# Nanobody variants against prephenate dehydrogenase

Target, prephenate dehydrogenase from Alteromonadales: MLPLLTWRIIMTHEQILLRLKENIQLVYRQSVDADHSIEALRKDDKAKFSAIFGDSTPFTTRSNLFLPYVEELAADLLAVQQASDDKSFEQGLATLVKKIELMFSTLGAFKTNLKA

Starting nanobody, numbered sequentially along the chain: QVQLVESGGGLVQAGGSLRLSCAASGFTLSDYGMAWFRRAPGKEREFVAAISRSGGSTYYADSVKGRFTISRDHAKNTVSLQMNSLRPEDTAVYYCAAVLRFFFGGRWKVLPLYWGQGTRVTVSA

Here is the predicted structure of the unmutated complex.
């Protein structure tokens, strides 16, 4: 994933939105797989699952599954698309990129911990 | 390499019926919500119908309610659109899409993630 400043310098808003949608497609696929694994683990055990992300993250969603967070990414994408000026666009973009990066890193860690 | 392929389009007289089908390869449709969109000549693509991952919830554009029925078959990995009482204004290219359903501005919306190539439906007067 390119740094945010690089995206701003070399890409139009339309190109940025397309790249964000592509990342959300990838996050969705990984989240489906992760949620299938979580559901399988829950079925075999009475263990309580806590929220994937806590209050220290920019996410407002609280869920023990990944897909609800991808729904928040989609809402953020639409908000960025509807931004009325460059400042609102850039603020929304920065937050959305941080959320996407956090999703990828957390999904990666989750997958690694399943193999351990 | 994911693909969505629509079929079942064609020419039909007003008042007639058609059934569109959408088959997926390279992914499991039961992991996605599914939707149909259409594009009439000179117009933007517009929402037609959607069905949830489980098939338990369906939504329709006002212009097609009562005439069109969306359904899915998990065993065949397909989604279908039954179109009855067709009108000339239903003439369009119909696109199947795999979608993410989300809540925005107090309403449920869909984000198309994958698109089919489209199938043409022409309804003659």
């Amino acid at each position: 994933m390119l740094p945010l400043l690089t995206w701003r310098i070399i890409m139009t808003h339309e190109q940025i939105l397309l790249r964000l949608k592509e990342n959300i497609q990838l996050v969705y696929r990984q989240s489906v797989d992760a949620d299938h694994s979580i559901e399988a683990l829950r079925k075999d055990d009475k263990a309580k699952f806590s929220a994937i992300f806590g209050d220290s993250t920019p996410f407002t969603t609280r869920s023990n599954l990944f897909l609800p967070y991808v729904e928040e990414l989609a809402a953020d994408l639409l908000a960025v698309q509807q931004a009325s000026d460059d400042k609102s666009f850039e603020q929304g973009l920065a937050t959305l990129v941080k959320k996407i990066e956090l999703m990828f890193s957390t999904l990666g860690a989750f997958k690694t911990n399943l193999k351990a | 390499q994911v693909q969505l392929v629509e079929s079942g389009g064609g020419l039909v007289q007003a008042g007639g019926s058609l059934r569109l089908s959408c088959a997926a390869s390279g992914f499991t449709l039961s992991d996605y919500g599914m939707a149909w969109f259409r594009r009439a000549p000179g117009k933007e693509r517009e929402f037609v119908a959607a069905i949830s991952r489980s098939g338990g919830s369906t939504y329709y554009a006002d212009s097609v309610k009562g005439r069109f029925t969306i359904s899915r078959d998990h065993a065949k990995n397909t989604v279908s659109l039954q179109m009855n009482s067709l009108r000339p204004e239903d003439t369009a290219v119909y696109y199947c899409a795999a979608v993410l359903r989300f809540f925005f501005g107090g309403r449920w919306k869909v984000l198309p993630l994958y698109w089919g190539q489209g199938t043409r439906v022409t309804v003659s007067a």

All structures and binding changes described here are computational predictions rather than experimental observations.

## CDR3 and its neighbouring loops

Q: How do D31T and G33N in CDR1, with F104R in CDR3, affect the starting design?

A: The variant scores far below the start, which remains the template. Originally, binder Asp31 hydrogen-bonds to target Tyr28 and His36, while Phe104 rests against target Ala75, Leu78, Ala79 and Gln82. The variant has no reliable modelled placement. Arginine's charge may suit that largely nonpolar patch poorly, though any of the changes could contribute.

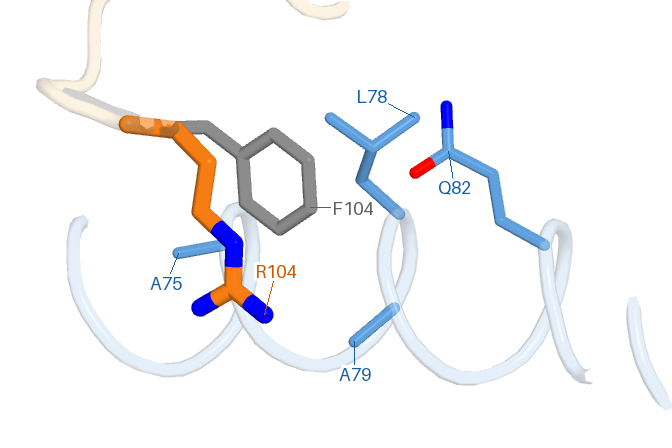
F104R is shown with the old side chain gray, the new one orange, and target Ala75, Leu78, Ala79 and Gln82 blue. These views use one predicted model apiece and draw its polar contacts as dashes; some don't hold up in repeat predictions, and the text doesn't count them.

Q: What follows from G33A, L100V and F102A?

A: The combination is predicted to be beneficial and becomes the template. Val100 keeps leucine's contacts with target Tyr28, Val70 and Ala74 and adds Glu71. Ala102 retains target Ala74 and Ala75 but gives up Glu71 and Leu78, while Ala33 just reaches target Tyr28. Binder Arg101 gains a salt bridge to target Glu71, so the smaller side chains flanking it may let CDR3 settle better.

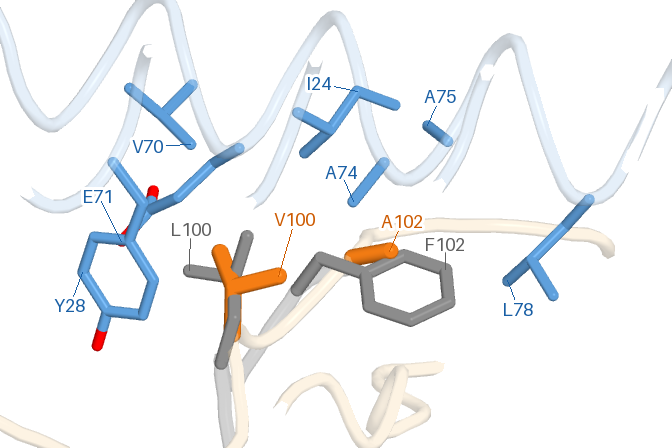
L100V and F102A appear among target residues including Tyr28, Glu71, Ala74 and Leu78.

Q: How does a variant with R53A, V99P and R101K compare?

A: It scores far below the template. Before the changes, Arg53 in CDR2 grazes target Leu67, the Val99 backbone hydrogen-bonds to target Tyr28, and Arg101 pairs with target Glu71. Afterwards, the binding position is uncertain. Proline could distort the loop, and lysine, although positive, may not reproduce arginine's geometry.

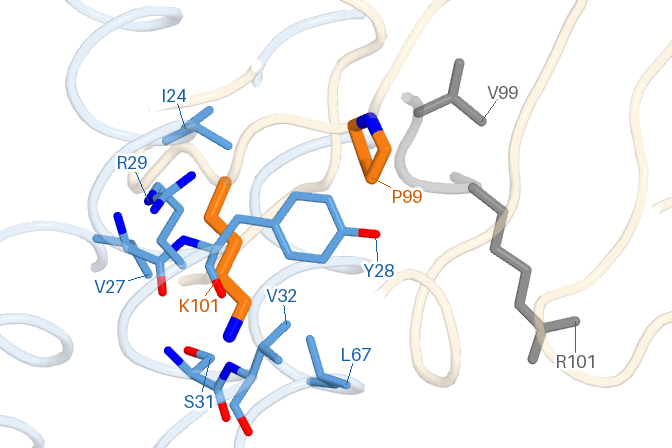
R101K and V99P are overlaid on the template's pose, with target Tyr28, Val32 and Leu67.

Q: What is the effect of V100L with L113I?

A: The pair is predicted to be harmful. Leu100 lacks valine's contact with target Glu71. Ile113 keeps the backbone hydrogen bond to target Gln25 and the packing against Gln25 and Tyr28, but loses Lys21 and Ile24. Both changes preserve hydrophobicity, which suggests that shape matters here.

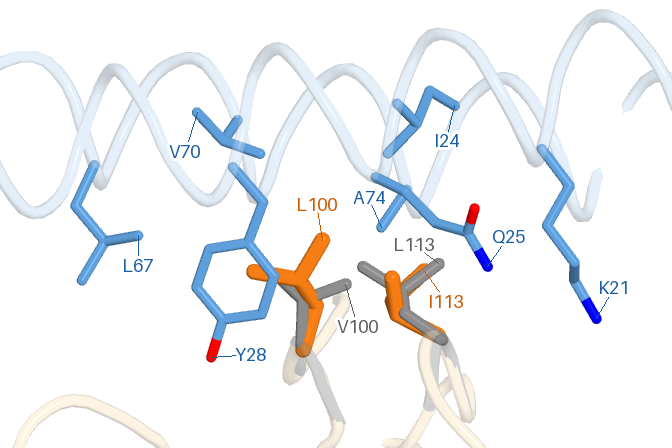
V100L and L113I are drawn with target residues including Lys21, Ile24, Gln25 and Tyr28.

Q: Where does the CDR3 combination V100Y, R101H and Y114E rank?

A: It scores far below the template. Val100 and Arg101 originally meet target Glu71, and binder Tyr114 lies against target Gln25 and Arg29, hydrogen-bonding to the Gln25 backbone. No dependable complex emerges for the variant. Tyrosine may crowd position 100, and the shorter, mostly uncharged histidine is unlikely to keep the salt bridge.

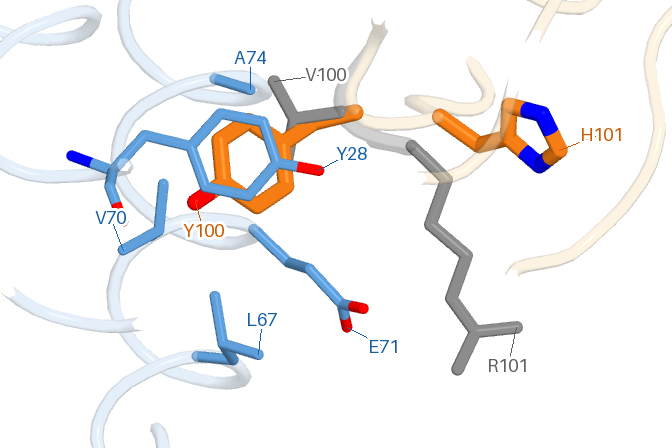
V100Y and R101H are superimposed on the template's pose beside target Tyr28, Val70, Glu71 and Ala74.

## The flanks of the interface

Q: What happens with Y32S, L111Q and Y114N?

A: These changes are predicted to be deleterious. In the template, binder Tyr32 contacts target Tyr28 and Val32, Leu111 meets target Ala74 and Leu77, and Tyr114 meets target Gln25 and Arg29. The variant docks differently: Ser32 and Asn114 have no lasting partners, and Gln111 only brushes target Lys48. The polar replacements probably remove packing that holds the original orientation.

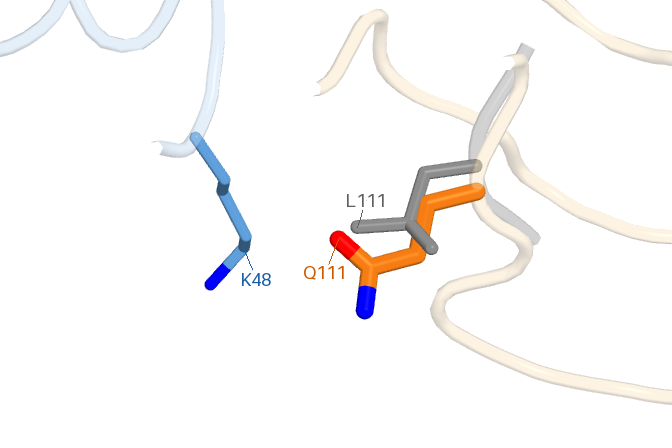
L111Q is shown near target Lys48, with the template laid onto the variant's pose.

Q: How does the design respond to A102V and F103R in CDR3?

A: It scores far above the template, and both changes carry forward. Val102 touches target Ala74 and Ala75 as alanine does, and Arg103, like phenylalanine, hardly reaches target Ala75. Elsewhere, a backbone hydrogen bond to target Tyr28 passes from binder Val99 to Asp31, and some CDR3 packing is lost. The contacts do not explain so large a gain.

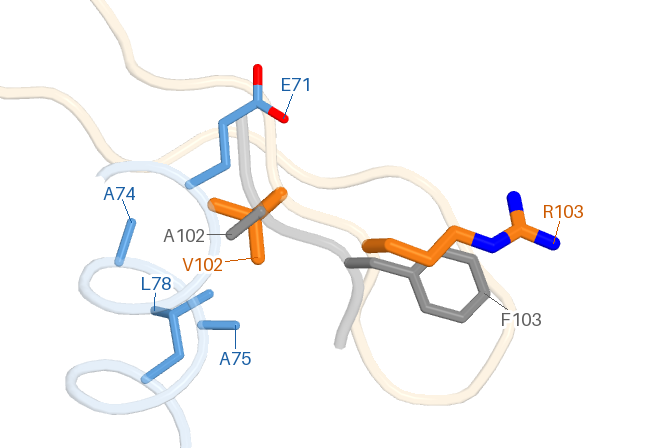
A102V and F103R appear beside target Glu71, Ala74, Ala75 and Leu78.

Q: What do D31E, R53Y and Y114W do together?

A: They are predicted to be very harmful. The template's Asp31 engages target Tyr28, Val32 and His36, Arg53 skims target Tyr28 and Leu67, and Tyr114 leans on target Gln25. The variant cannot be placed with confidence. A longer acid might misalign the hydrogen bonds, or the new rings might fit poorly.

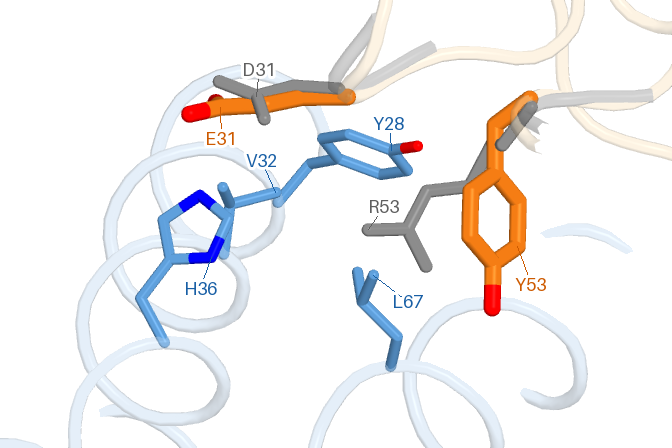
D31E and R53Y are overlaid on the template's pose near target Tyr28, Val32, His36 and Leu67.

Q: What is predicted for G26R in CDR1 with V102A?

A: The pair is predicted to be helpful and gives the new template. Gly26 makes a backbone hydrogen bond to target Arg29, whereas Arg26 has no persistent contact. Ala102 keeps valine's partners, target Ala74 and Ala75, and binder Arg101 regains packing against target Glu71, which may contribute. Valine thus seems dispensable, hinting that F103R drives the earlier gain, although no variant isolates it.

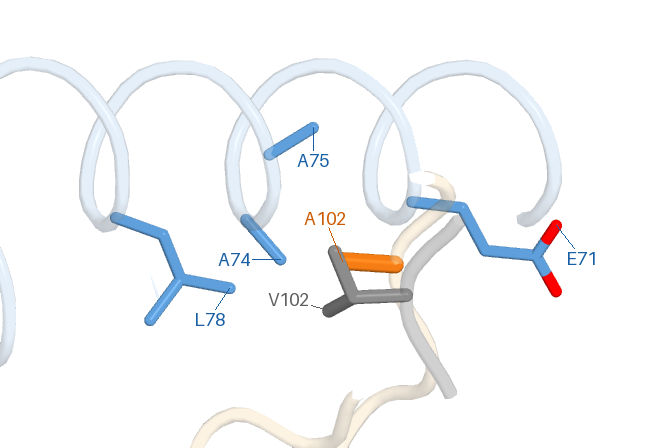
V102A is drawn with target Glu71, Ala74, Ala75 and Leu78.

## The hydrophobic side chains of CDR3

Q: How do F104W, L111V and L113Y fare?

A: This variant scores far below the template. Beforehand, Phe104 covers target Leu78, Ala79 and Gln82, Leu111 meets target Ala74 and Leu77, and Leu113 lies against target Gln25 and Tyr28. No trustworthy arrangement is found afterwards. The larger aromatics may crowd the surface, while valine may fall short of it.

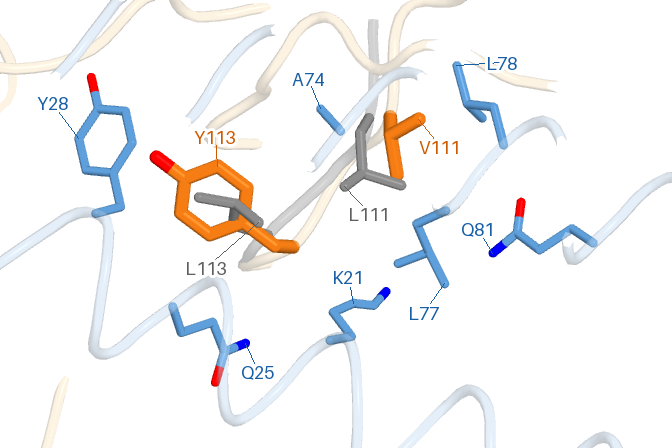
L113Y and L111V are placed on the template's pose with target Gln25, Tyr28, Ala74 and Leu77.

Q: And if L111V is paired with R53L?

A: The result is predicted to be strongly deleterious. Leu111's packing against target Ala74 and Leu77 and Arg53's glancing contacts give way to an uncertain binding mode. Shortening residue 111 is a plausible cause, but Arg53 could matter more than its light contacts suggest.

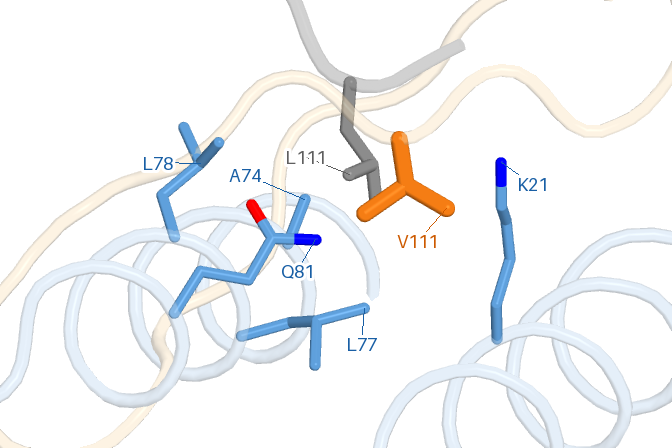
L111V is superimposed on the template's pose near target Lys21, Ala74, Leu77 and Leu78.

Q: What comes of R53S, F104Y and L113N?

A: Together they score far below the template. The variant's contacts cannot be assigned reliably. Tyrosine adds a hydroxyl where Phe104 meets target Leu78 and Ala79, and asparagine puts an amide where Leu113 meets target Tyr28. Burying these polar groups could be costly, and losing binder Arg53 may also count.

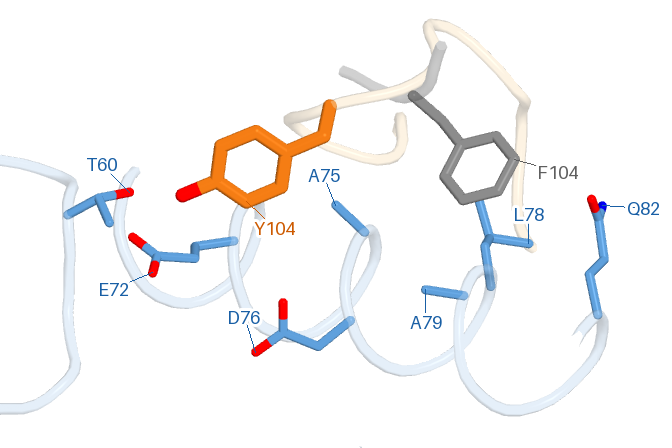
F104Y is overlaid on the template's pose beside target Ala75, Leu78, Ala79 and Gln82.

Q: How does A102L with L113I compare?

A: The pair is predicted to be highly harmful. Ala102 sits against target Ala74 and Ala75, and Leu113 against target Gln25 and Tyr28, but the variant finds no convincing position. L113I appears in an earlier unfavourable pair, making it a suspect. Leucine may also fit poorly at 102, though size alone is an incomplete explanation, since the starting design accommodates phenylalanine there.

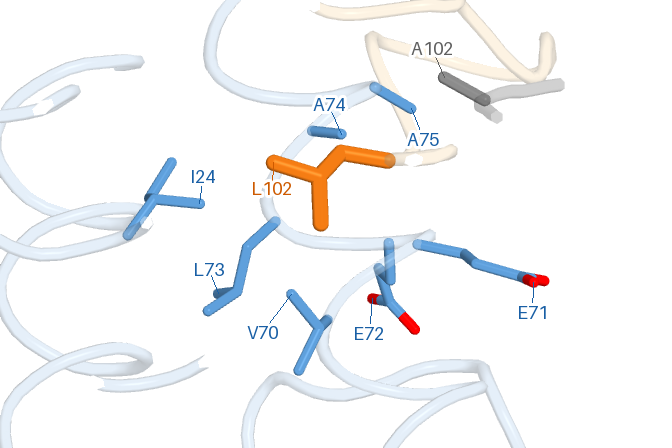
A102L is laid onto the template's pose near target Val70, Glu71, Ala74 and Ala75.

## CDR1 and the surface around target Tyr28

Q: What is the outcome of Y32M and R103M?

A: The variant scores far below the template. Met32 still contacts target Tyr28, Met103 grazes target Ala75 as arginine does, and binder Leu113 even adds target Ile24. These contacts leave the drop unexplained. The missing aromatic ring or positive charge may be responsible.

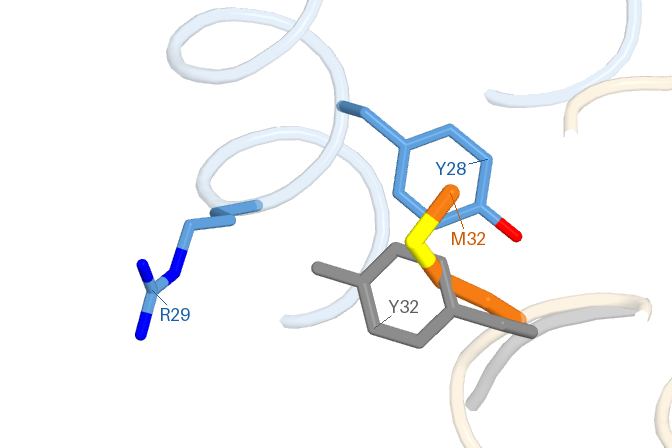
Y32M is shown with target Tyr28 and Arg29.

Q: Where do D31Y and R53F leave the design?

A: They are predicted to be severely deleterious. In this template, Asp31 forms a salt bridge with target Arg29, a backbone hydrogen bond to Tyr28 and a contact with Val32, while binder Arg53 lightly touches target Tyr28 and Leu67. The variant's placement is doubtful. Tyrosine cannot supply the negative charge, which may account for part of the loss.

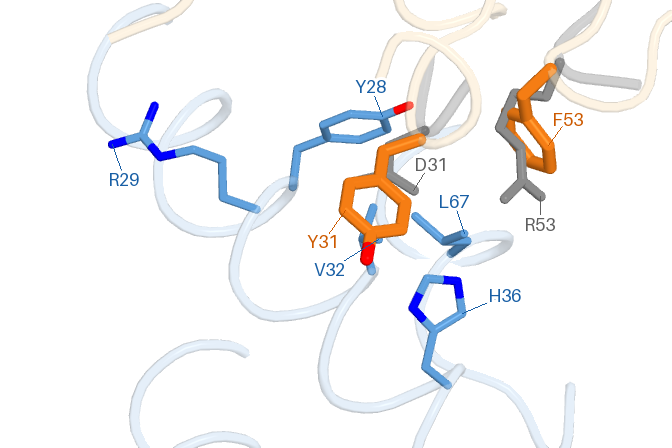
D31Y and R53F appear with target Tyr28, Arg29, Val32, His36 and Leu67.

Q: What about D31M, Y32W and L113S?

A: This combination scores far below the template. All three original residues contact target Tyr28, and no reliable complex is modelled with their replacements. Methionine removes the charge facing target Arg29, tryptophan adds bulk, and serine offers little nonpolar surface, so several effects may combine.

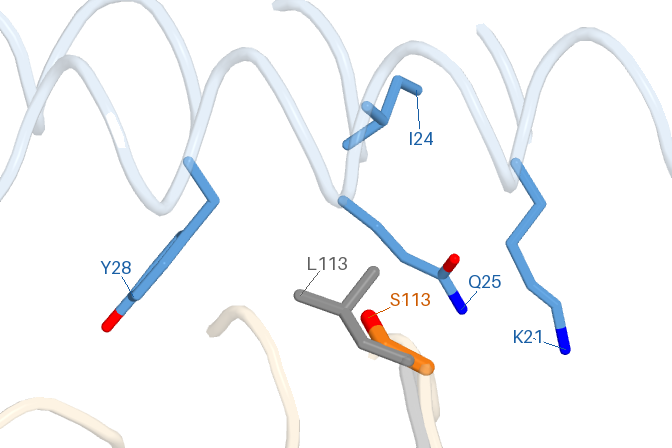
L113S is superimposed on the template's pose beside target Lys21, Ile24, Gln25 and Tyr28.

## The whole interface

The best design carries G26R, G33A, L100V, F102A and F103R. It scores far above the start, and its interface is predicted with confidence.

Final sequence: QVQLVESGGGLVQAGGSLRLSCAASRFTLSDYAMAWFRRAPGKEREFVAAISRSGGSTYYADSVKGRFTISRDHAKNTVSLQMNSLRPEDTAVYYCAAVVRARFGGRWKVLPLYWGQGTRVTVSA

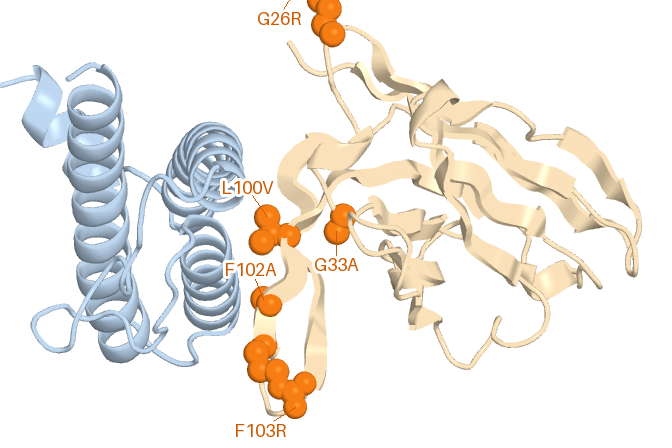
The final complex shows the target in pale blue and the binder in pale orange, with side chains that differ from the start as orange spheres.

The predictions favour a binder whose CDR3 spans two helical stretches of the target, one around Gln25 and Tyr28, the other from Val70 to Gln82. Compact Val100 and Ala102 flank Arg101, which pairs with target Glu71. Binder Phe104, Leu111 and Leu113 supply hydrophobic packing, Tyr114 rests on target Gln25, and the backbones of Pro112 and Leu113 hydrogen-bond to target Lys21 and Gln25, respectively.

In CDR1, the favoured residues are a short acid at 31, facing target Arg29, and tyrosine at 32, against target Tyr28. Binder Arg53 and Arg103 also seem worth keeping despite their faint contacts.

Because the changes come in groups, each single-position preference is an inference. Overall, the predictions argue against proline at 99, bulky residues at 100 and 102, and replacing Asp31 or Tyr32. They also disfavour polar or differently shaped side chains at 104, 111 and 113, even when the change looks conservative.